# Nanobody mutations at a helical surface of an HdeA/HdeB family protein

A tryptophan lies among the aromatic, small and charged residues of a largely helical site on the target, an HdeA/HdeB family protein. The binder is a nanobody, and both chains are numbered sequentially, without an antibody scheme. Every structure, gain and loss described here is computed rather than measured.

Target sequence: MKLVIAICCTTMLVTCQEAAAATPALSAVDFSTMSCEQFWQRTPASDRGPFLFWLSGYFGHKKSSPVLDPASFTEKTKALADYCAKQPGDNVLSAAEKAFSD

Starting nanobody: QVQLVESGGGLVQAGGSLRLSCAASGFISSLDVMAWFRRAPGKEREFVAAIDLDDGLTFYTDSVKGRFTISRDHAKNTVSLQMNSLRPEDTAVYYCAAAYFMGFPRYSDFYSYWGQGTRVTVSA

Co-folded model of the target and the binder:
Amino acid sequence: MKLVIAICCTTMLVTCQEAAAATPALSAVDFSTMSCEQFWQRTPASDRGPFLFWLSGYFGHKKSSPVLDPASFTEKTKALADYCAKQPGDNVLSAAEKAFSD
Amino acid sequence: QVQLVESGGGLVQAGGSLRLSCAASGFISSLDVMAWFRRAPGKEREFVAAIDLDDGLTFYTDSVKGRFTISRDHAKNTVSLQMNSLRPEDTAVYYCAAAYFMGFPRYSDFYSYWGQGTRVTVSA
């Protein structure tokens, strides 16, 4: 009786990680369907900055104001973060409208 | 809420080295950048260095390039400033700062949170 040991190859080196699985493409972002928690907890930090500037410009346009005031922007961003920490289930676009409306 | 606590300041002779640390605590998952600013006696606060907390990109004011190194320990949410070849003109109170976005790291008005500062004195 022959004992055959099949060494299952490590094909699951899976190409491990070949990793280099392609980076997912960024889908369109609709802030009207995004919660505070999704924005602050589930969005990469490097994306949140660009999103905050976008939202500031969006609400600045609604007020016909092309002004970027650094101190005001920073204060409003902090207000948005503080609000969202207390209300993680709220819609982030509504929260941002409140924060960036003066 | 975010709290920033600096440490590592002190007195050192010119040519010496110091390592500053800044620990962030509280609601830190939303931070994108941490930075060091300094204020010399009788001067306005000036930018020293910044680091992007996500990708590790660094920025320095010209007068400290090659002498100072900003680094992040992501496991501890701590940012350090290694200061080598110190000069008397580096004498200042050093402040840690943090913000929710990287956009304009050299401008103090874009930082939401500030530490109390740590004093660095460089003697001739």
């Amino acid at each position: 009786m022959k004992l055959v040991i099949a060494i299952c190859c490590t094909t699951m080196l899976v190409t491990c990680q070949e990793a280099a699985a392609a980076t997912p493409a960024l889908s369109a972002v609709d802030f009207s369907t995004m919660s505070c928690e999704q924005f602050w907890q589930r969005t990469p930090a490097s994306d949140r900055g660009p999103f905050l500037f976008w939202l500031s410009g969006y609400f600045g346009h609604k007020k016909s104001s092309p002004v970027l005031d650094p101190a005001s922007f920073t204060e409003k961003t902090k207000a948005l973060a503080d609000y969202c920490a207390k209300q993680p289930g709220d819609n982030v676009l509504s929260a941002a409208e409140k924060a960036f409306s003066d | 809420q975010v709290q920033l606590v600096e440490s590592g300041g002190g007195l050192v002779q010119a040519g010496g080295s110091l390592r500053l640390s800044c620990a962030a605590s509280g609601f830190i998952s939303s931070l994108d950048v941490m930075a060091w600013f300094r204020r010399a006696p009788g001067k306005e606060r000036e930018f020293v260095a910044a680091i992007d907390l996500d990708d590790g990109l660094t920025f320095y004011t010209d007068s400290v390039k090659g002498r100072f190194t900003i680094s992040r320990d992501h496991a501890k949410n701590t940012v350090s400033l290694q200061m080598n070849s110190l000069r008397p003109e580096d004498t200042a109170v050093y402040y840690c700062a943090a913000a929710y976005f990287m956009g304009f790291p050299r401008y103090s008005d874009f930082y939401s949170y500030w530490g109390q500062g740590t004093r660095v004195t460089v003697s001739a």

(1) Y100R+F101L alters two CDR3 aromatics: Tyr100 rests on the target's Trp40, Thr77 and Ala81, and Phe101 on its Gly49, Phe53 and Phe73. The variant ranks lower than the starting design and has no reliable pose. A charge may suit this largely nonpolar patch poorly, although the leucine could also contribute.

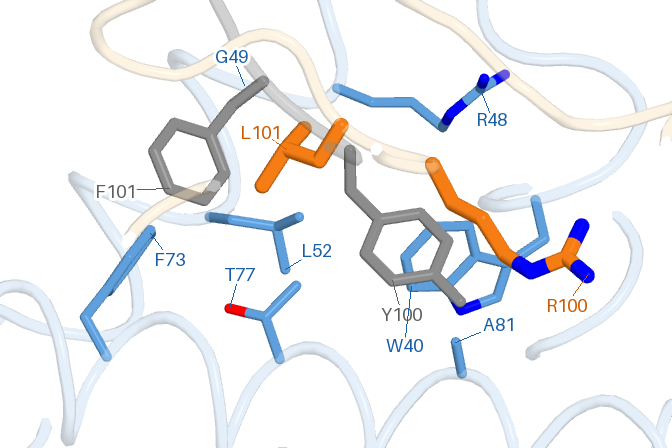
Y100R+F101L near target Trp40, Gly49 and Phe73, with old side chains gray, new ones orange and target residues blue. Dashes in these pictures mark polar contacts in a single prediction; the text goes by what most predictions agree on, which may be fewer bonds.

(2) S30D+Y111S replaces CDR1 Ser30, which touches target Trp40 and has a backbone hydrogen bond with Arg48, and CDR3 Tyr111, which grazes Thr74. The pair is predicted to weaken binding. Without a dependable model of the complex, contacts cannot explain why.

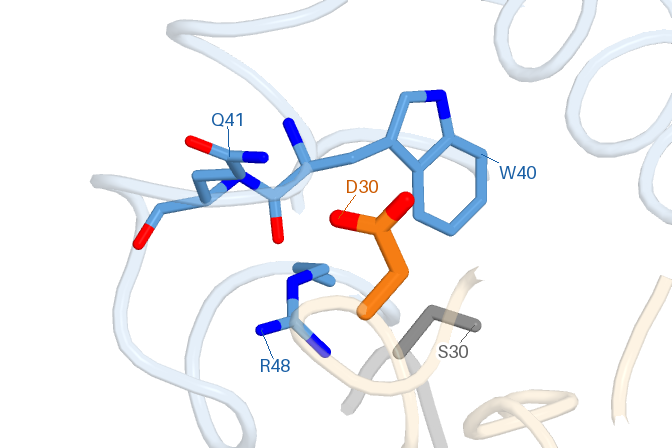
S30D beside target Trp40, Gln41 and Arg48.

(3) D32A+Y113D removes an acid from CDR1, where Asp32 meets target Ala45, and adds one to CDR3, where Tyr113 lies against target Lys78. This variant is superior by the score and becomes the best design so far. Asp113 forms a salt bridge with Lys78, while Ala32 only brushes the target. Either the charge pairing or the removal of an acid from beside a methyl group could be responsible.

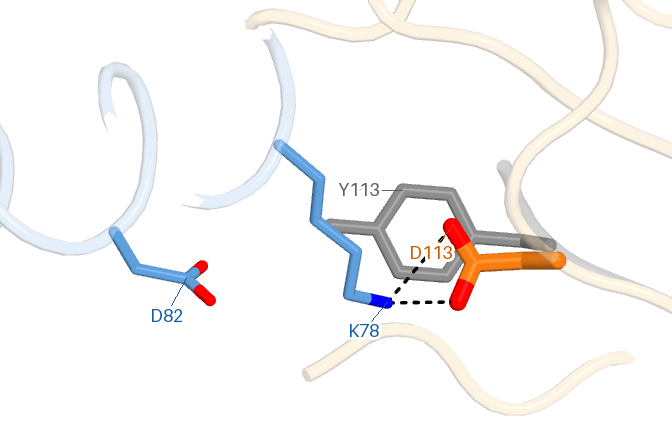
Y113D with target Lys78 and Asp82.

(4) F27V+L31I+D113K changes that bridging aspartate and two CDR1 residues: Phe27 covers target Ala81 and Ala85, and Leu31 skims Ala45 and Arg48. The variant ranks far lower and cannot be placed with confidence. Lys113 may repel target Lys78, and valine may be too short to replace the ring.

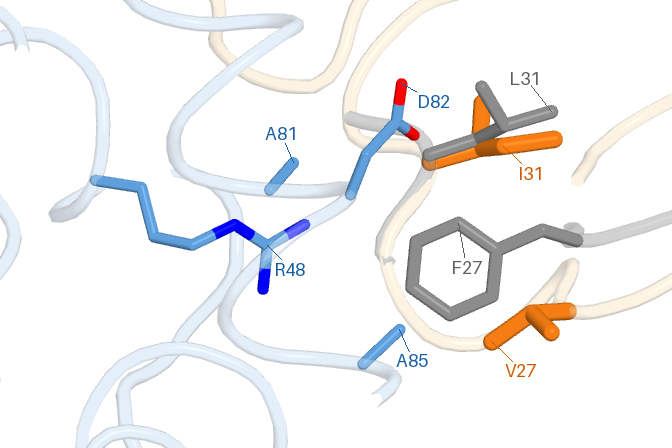
F27V+L31I near target Arg48, Ala81 and Ala85.

(5) F27Y+F101L+D113T again alters the ring over the alanines and the partner of Lys78, along with Phe101, which now contacts target Gly49, Leu52, Phe73, Thr74 and Thr77. The result is inferior by the score. Its pose is uncertain, but threonine cannot keep the salt bridge, which is one possible cost.

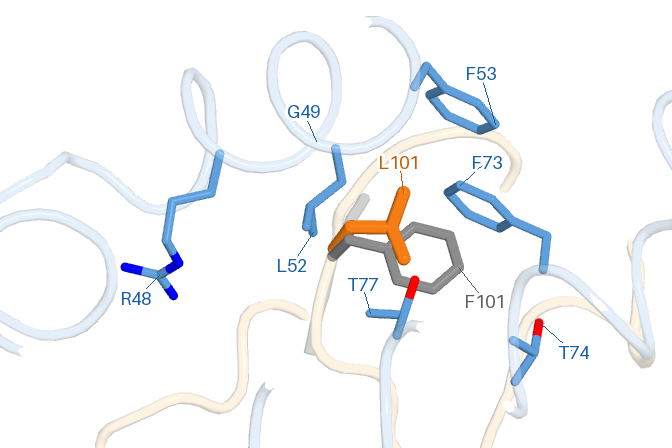
F101L among target Gly49, Leu52, Phe53 and Phe73.

(6) D54L+F101Y adds a hydroxyl to the same Phe101 and replaces CDR2 Asp54, which touches target Pro44 and Ala45 and hydrogen-bonds to Ser46. Predicted binding weakens greatly, and no trustworthy pose emerges. Burying the hydroxyl or losing the hydrogen bond might account for this.

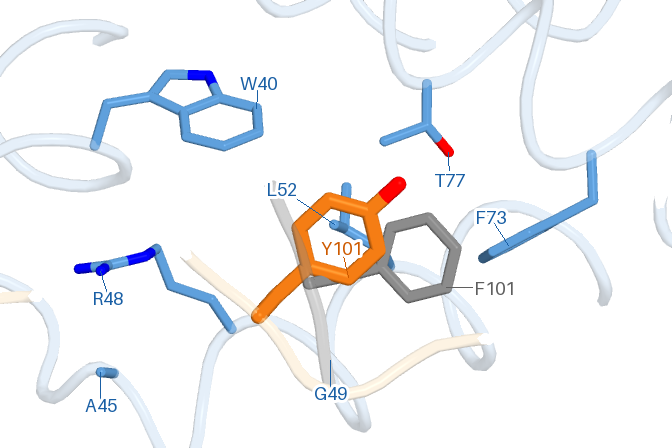
F101Y near target Gly49, Leu52 and Phe73.

(7) Y100L+F101I+D113Y makes both CDR3 aromatics aliphatic and returns tyrosine to the position paired with Lys78. Beforehand, Tyr100 contacts target Trp40, Arg48, Lys78 and Ala81, and Phe101 occupies the patch around Gly49 and Phe73. The variant ranks far higher and is carried forward. Leu100 meets Trp40, Thr77 and Ala81; Ile101 meets Gly49, Phe53 and Phe73; and Tyr113 lies on Lys78 and hydrogen-bonds to Asp82. The nanobody's Gln1 and Ser29 gain backbone hydrogen bonds with Asp82 and Arg48, respectively, and its Phe27 reaches Trp40. Smaller hydrophobic side chains may let the loops seat better, though no mutation can be credited alone.

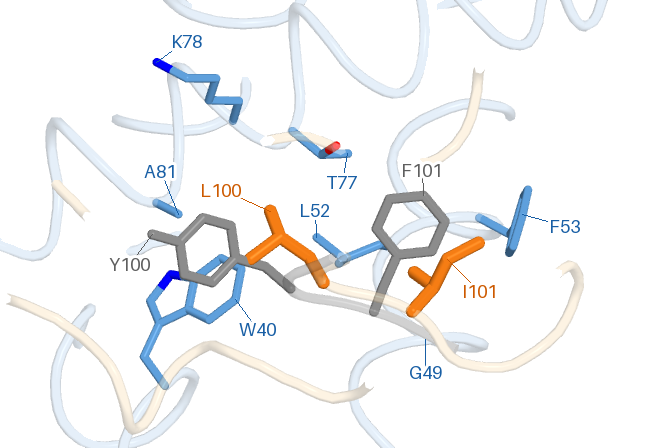
Y100L+F101I with target Trp40, Gly49, Phe53 and Ala81.

(8) F27M+S29G acts on CDR1, where Phe27 spans target Trp40, Ala81 and Ala85 and Ser29 bonds with Arg48. It is markedly inferior by the score. Met27 retains only Ala85, and Gly29 loses the hydrogen bond, suggesting that a flexible chain covers this surface less well than a ring.

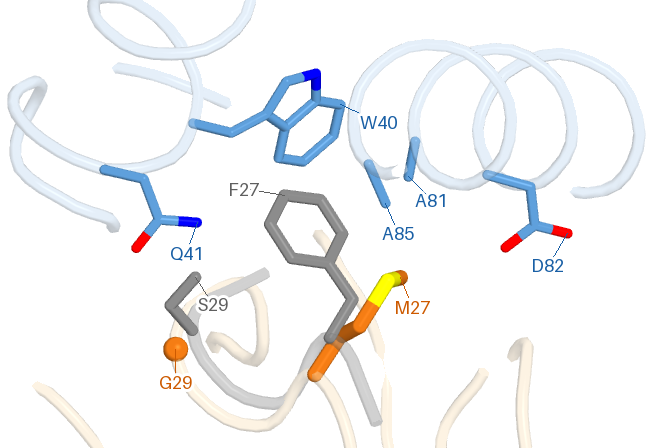
F27M+S29G near target Trp40, Ala81 and Ala85.

(9) L100T+F110W changes Leu100, on target Trp40, Thr77 and Ala81, and CDR3 Phe110, on Phe53, Pro70 and Phe73. The variant ranks much lower, with no convincing pose. Threonine may be too polar for the first patch, or tryptophan too bulky for the second.

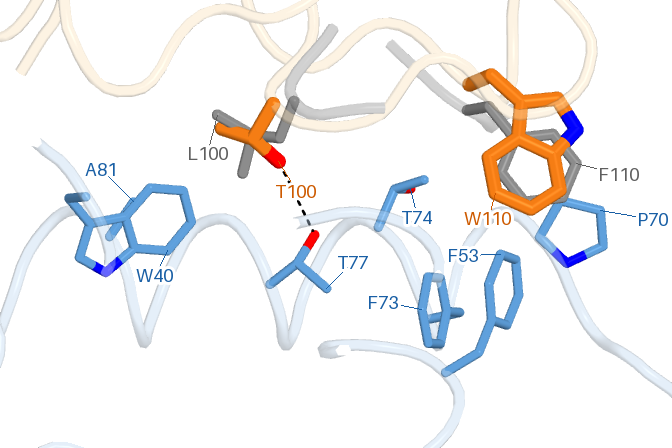
L100T+F110W with target Trp40, Phe53, Pro70 and Phe73.

(10) F104Y+Y113E modifies CDR3 Phe104, which touches target Phe53, and Tyr113, the partner of Lys78 and Asp82. Together they are predicted to weaken binding sharply. Glu113 forms a salt bridge with Lys78, but the Asp82 bond disappears and Tyr104 makes no lasting contact. Charge pairing apparently fails to offset these losses.

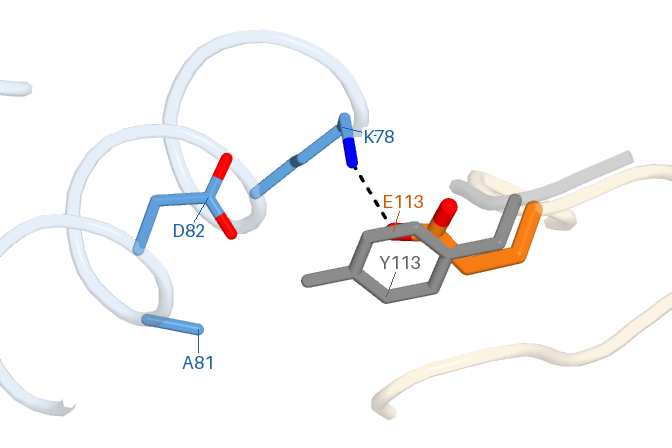
Y113E beside target Lys78, Ala81 and Asp82.

(11) S29G+F110M replaces Ser29, bonded to target Arg48, and the ring lying on target Phe53, Pro70 and Phe73. The result is far inferior by the score. Gly29 keeps its backbone bond, but neither Met110 nor the nanobody's Phe104 holds Phe53. Lost aromatic packing is a plausible cause, although glycine may also loosen CDR1.

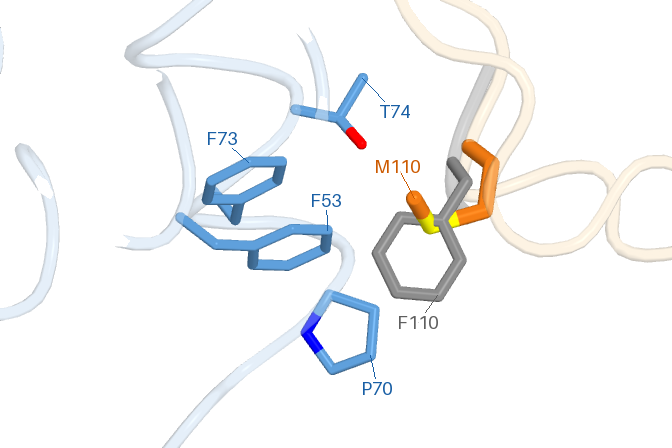
F110M among target Phe53, Pro70 and Phe73.

(12) S29V+D109P+Y113F changes three hydrogen-bonding residues: Ser29 pairs with target Arg48, CDR3 Asp109 with Thr74 while touching Pro70, and Tyr113 with Asp82. This combination ranks far lower. Pro109 preserves its contacts, whereas Val29 moves onto Trp40 and Phe113 cannot bond to Asp82. The nanobody's Gln1 and Phe27 also lose contacts, which new ones elsewhere seemingly do not repay.

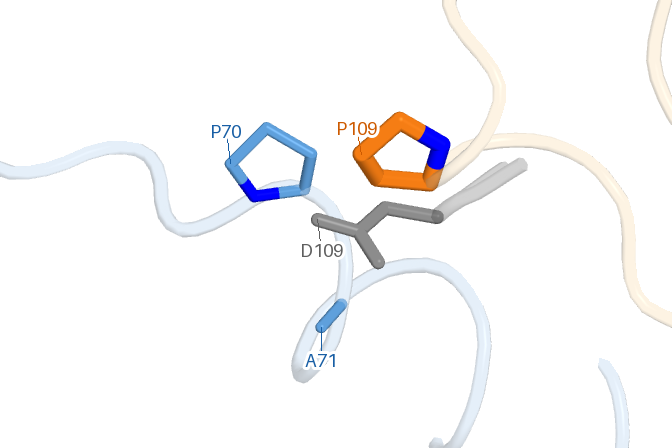
D109P beside target Pro70 and Ala71.

(13) F27D+Y113E puts acids in place of the ring on target Trp40, Ala81 and Ala85 and the ring on Lys78 and Asp82. A large loss of binding is predicted. Glu113 again pairs with Lys78, but Asp27 has no stable contact, and the nanobody's Ser29 and Ser30 release Arg48 and Trp40, respectively. The nonpolar patch probably disfavors a carboxylate.

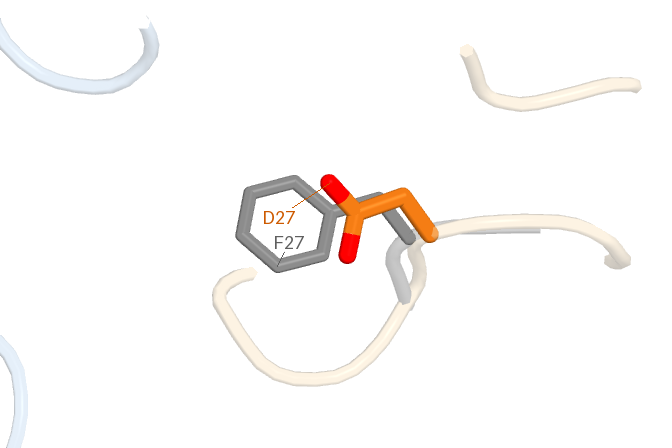
F27D, with the old nanobody laid onto the new pose and no target residue near enough to draw.

(14) D109E+S112E lengthens Asp109, at target Pro70 and Thr74, and CDR3 Ser112, against Lys78. The variant is greatly inferior by the score. Glu109 keeps its backbone bond but leaves Pro70, while Glu112 adds Thr74 and a hydrogen bond to Thr77. These contacts do not readily explain so large a drop.

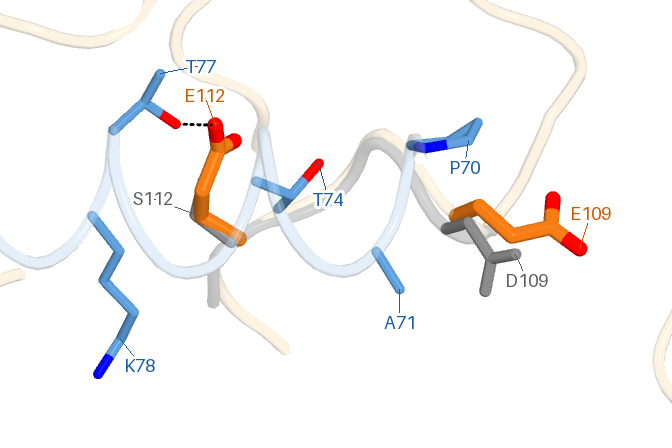
D109E+S112E near target Pro70, Thr74, Thr77 and Lys78.

(15) S30E+Y111T revisits Ser30, at target Trp40 and Arg48, and Tyr111, in glancing contact with Thr74. It ranks far below the best design so far. Glu30 touches Trp40 and Ala81 but lacks the Arg48 bond, and the nanobody's Gln1 and Tyr113 lose their bonds to Asp82. The longer side chain may displace the binder.

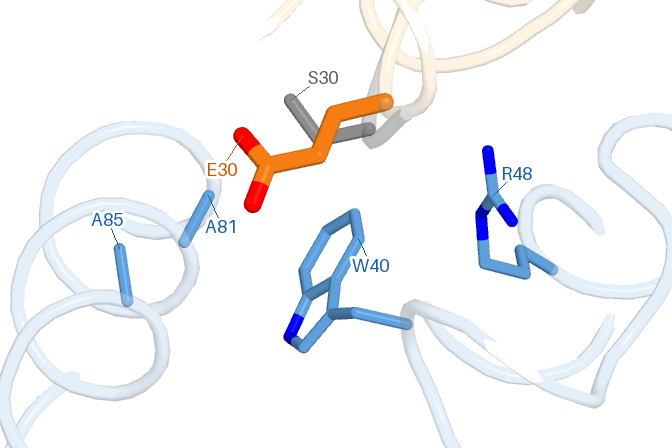
S30E with target Trp40, Arg48 and Ala81.

(16) F110Y+S112A adds a hydroxyl to the ring on target Phe53, Pro70 and Phe73 and removes one beside Lys78. The pair is predicted to strengthen binding and is kept. Both positions retain their partners, and CDR3 Met102 gains target Ala45. A subtle improvement in fit is possible, but the contacts do not reveal which mutation matters.

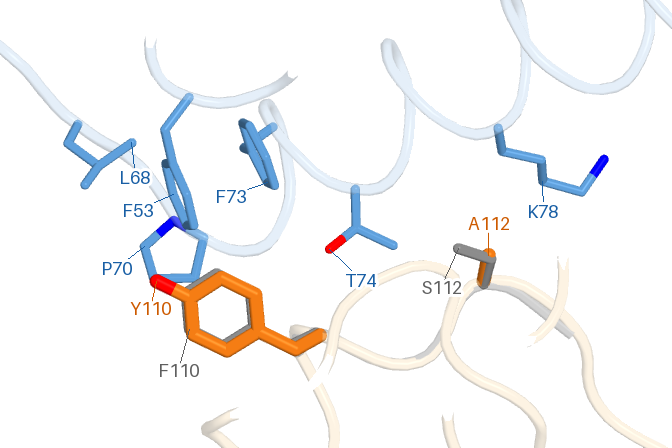
F110Y+S112A near target Phe53, Pro70, Phe73 and Lys78.

The best design overall carries D32A+Y100L+F101I+F110Y+S112A, with Tyr113 restored. It ranks far higher than the start, and its interface is predicted with confidence.

Final nanobody: QVQLVESGGGLVQAGGSLRLSCAASGFISSLAVMAWFRRAPGKEREFVAAIDLDDGLTFYTDSVKGRFTISRDHAKNTVSLQMNSLRPEDTAVYYCAAALIMGFPRYSDYYAYWGQGTRVTVSA

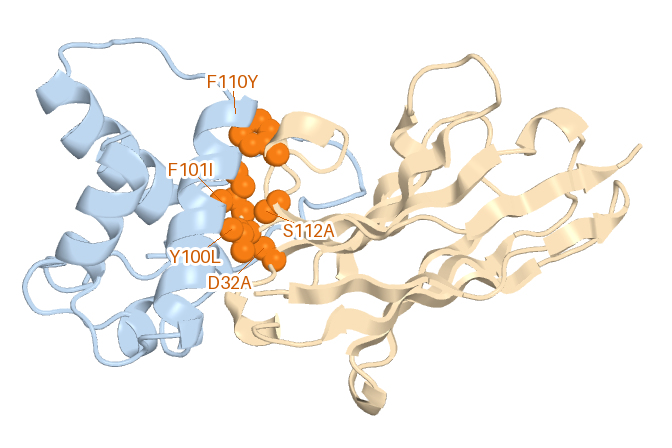
The final complex, with the target pale blue, the nanobody pale orange and side chains that differ from the start as orange spheres.

The predictions favor hydrophobic cover over two target patches. Around Trp40 and Ala81, the nanobody supplies a ring at position 27 and leucine at 100. Around Phe53 and Phe73, it supplies isoleucine at 101, phenylalanine at 104, and tyrosine or phenylalanine at 110. Backbone hydrogen bonds border these patches, linking the nanobody's Ser29 and Ser30 to Arg48, Asp109 to Thr74, and Gln1 to Asp82. Small residues are favored at 29, 30, 32 and 112, and in this setting tyrosine at 113 engages both Lys78 and Asp82.

Because the mutations come in groups, what to avoid remains an inference: charged or small polar residues at 27 and 100, acids at 30, methionine or tryptophan at 110, and a salt bridge to target Lys78 obtained while giving up hydrophobic packing elsewhere.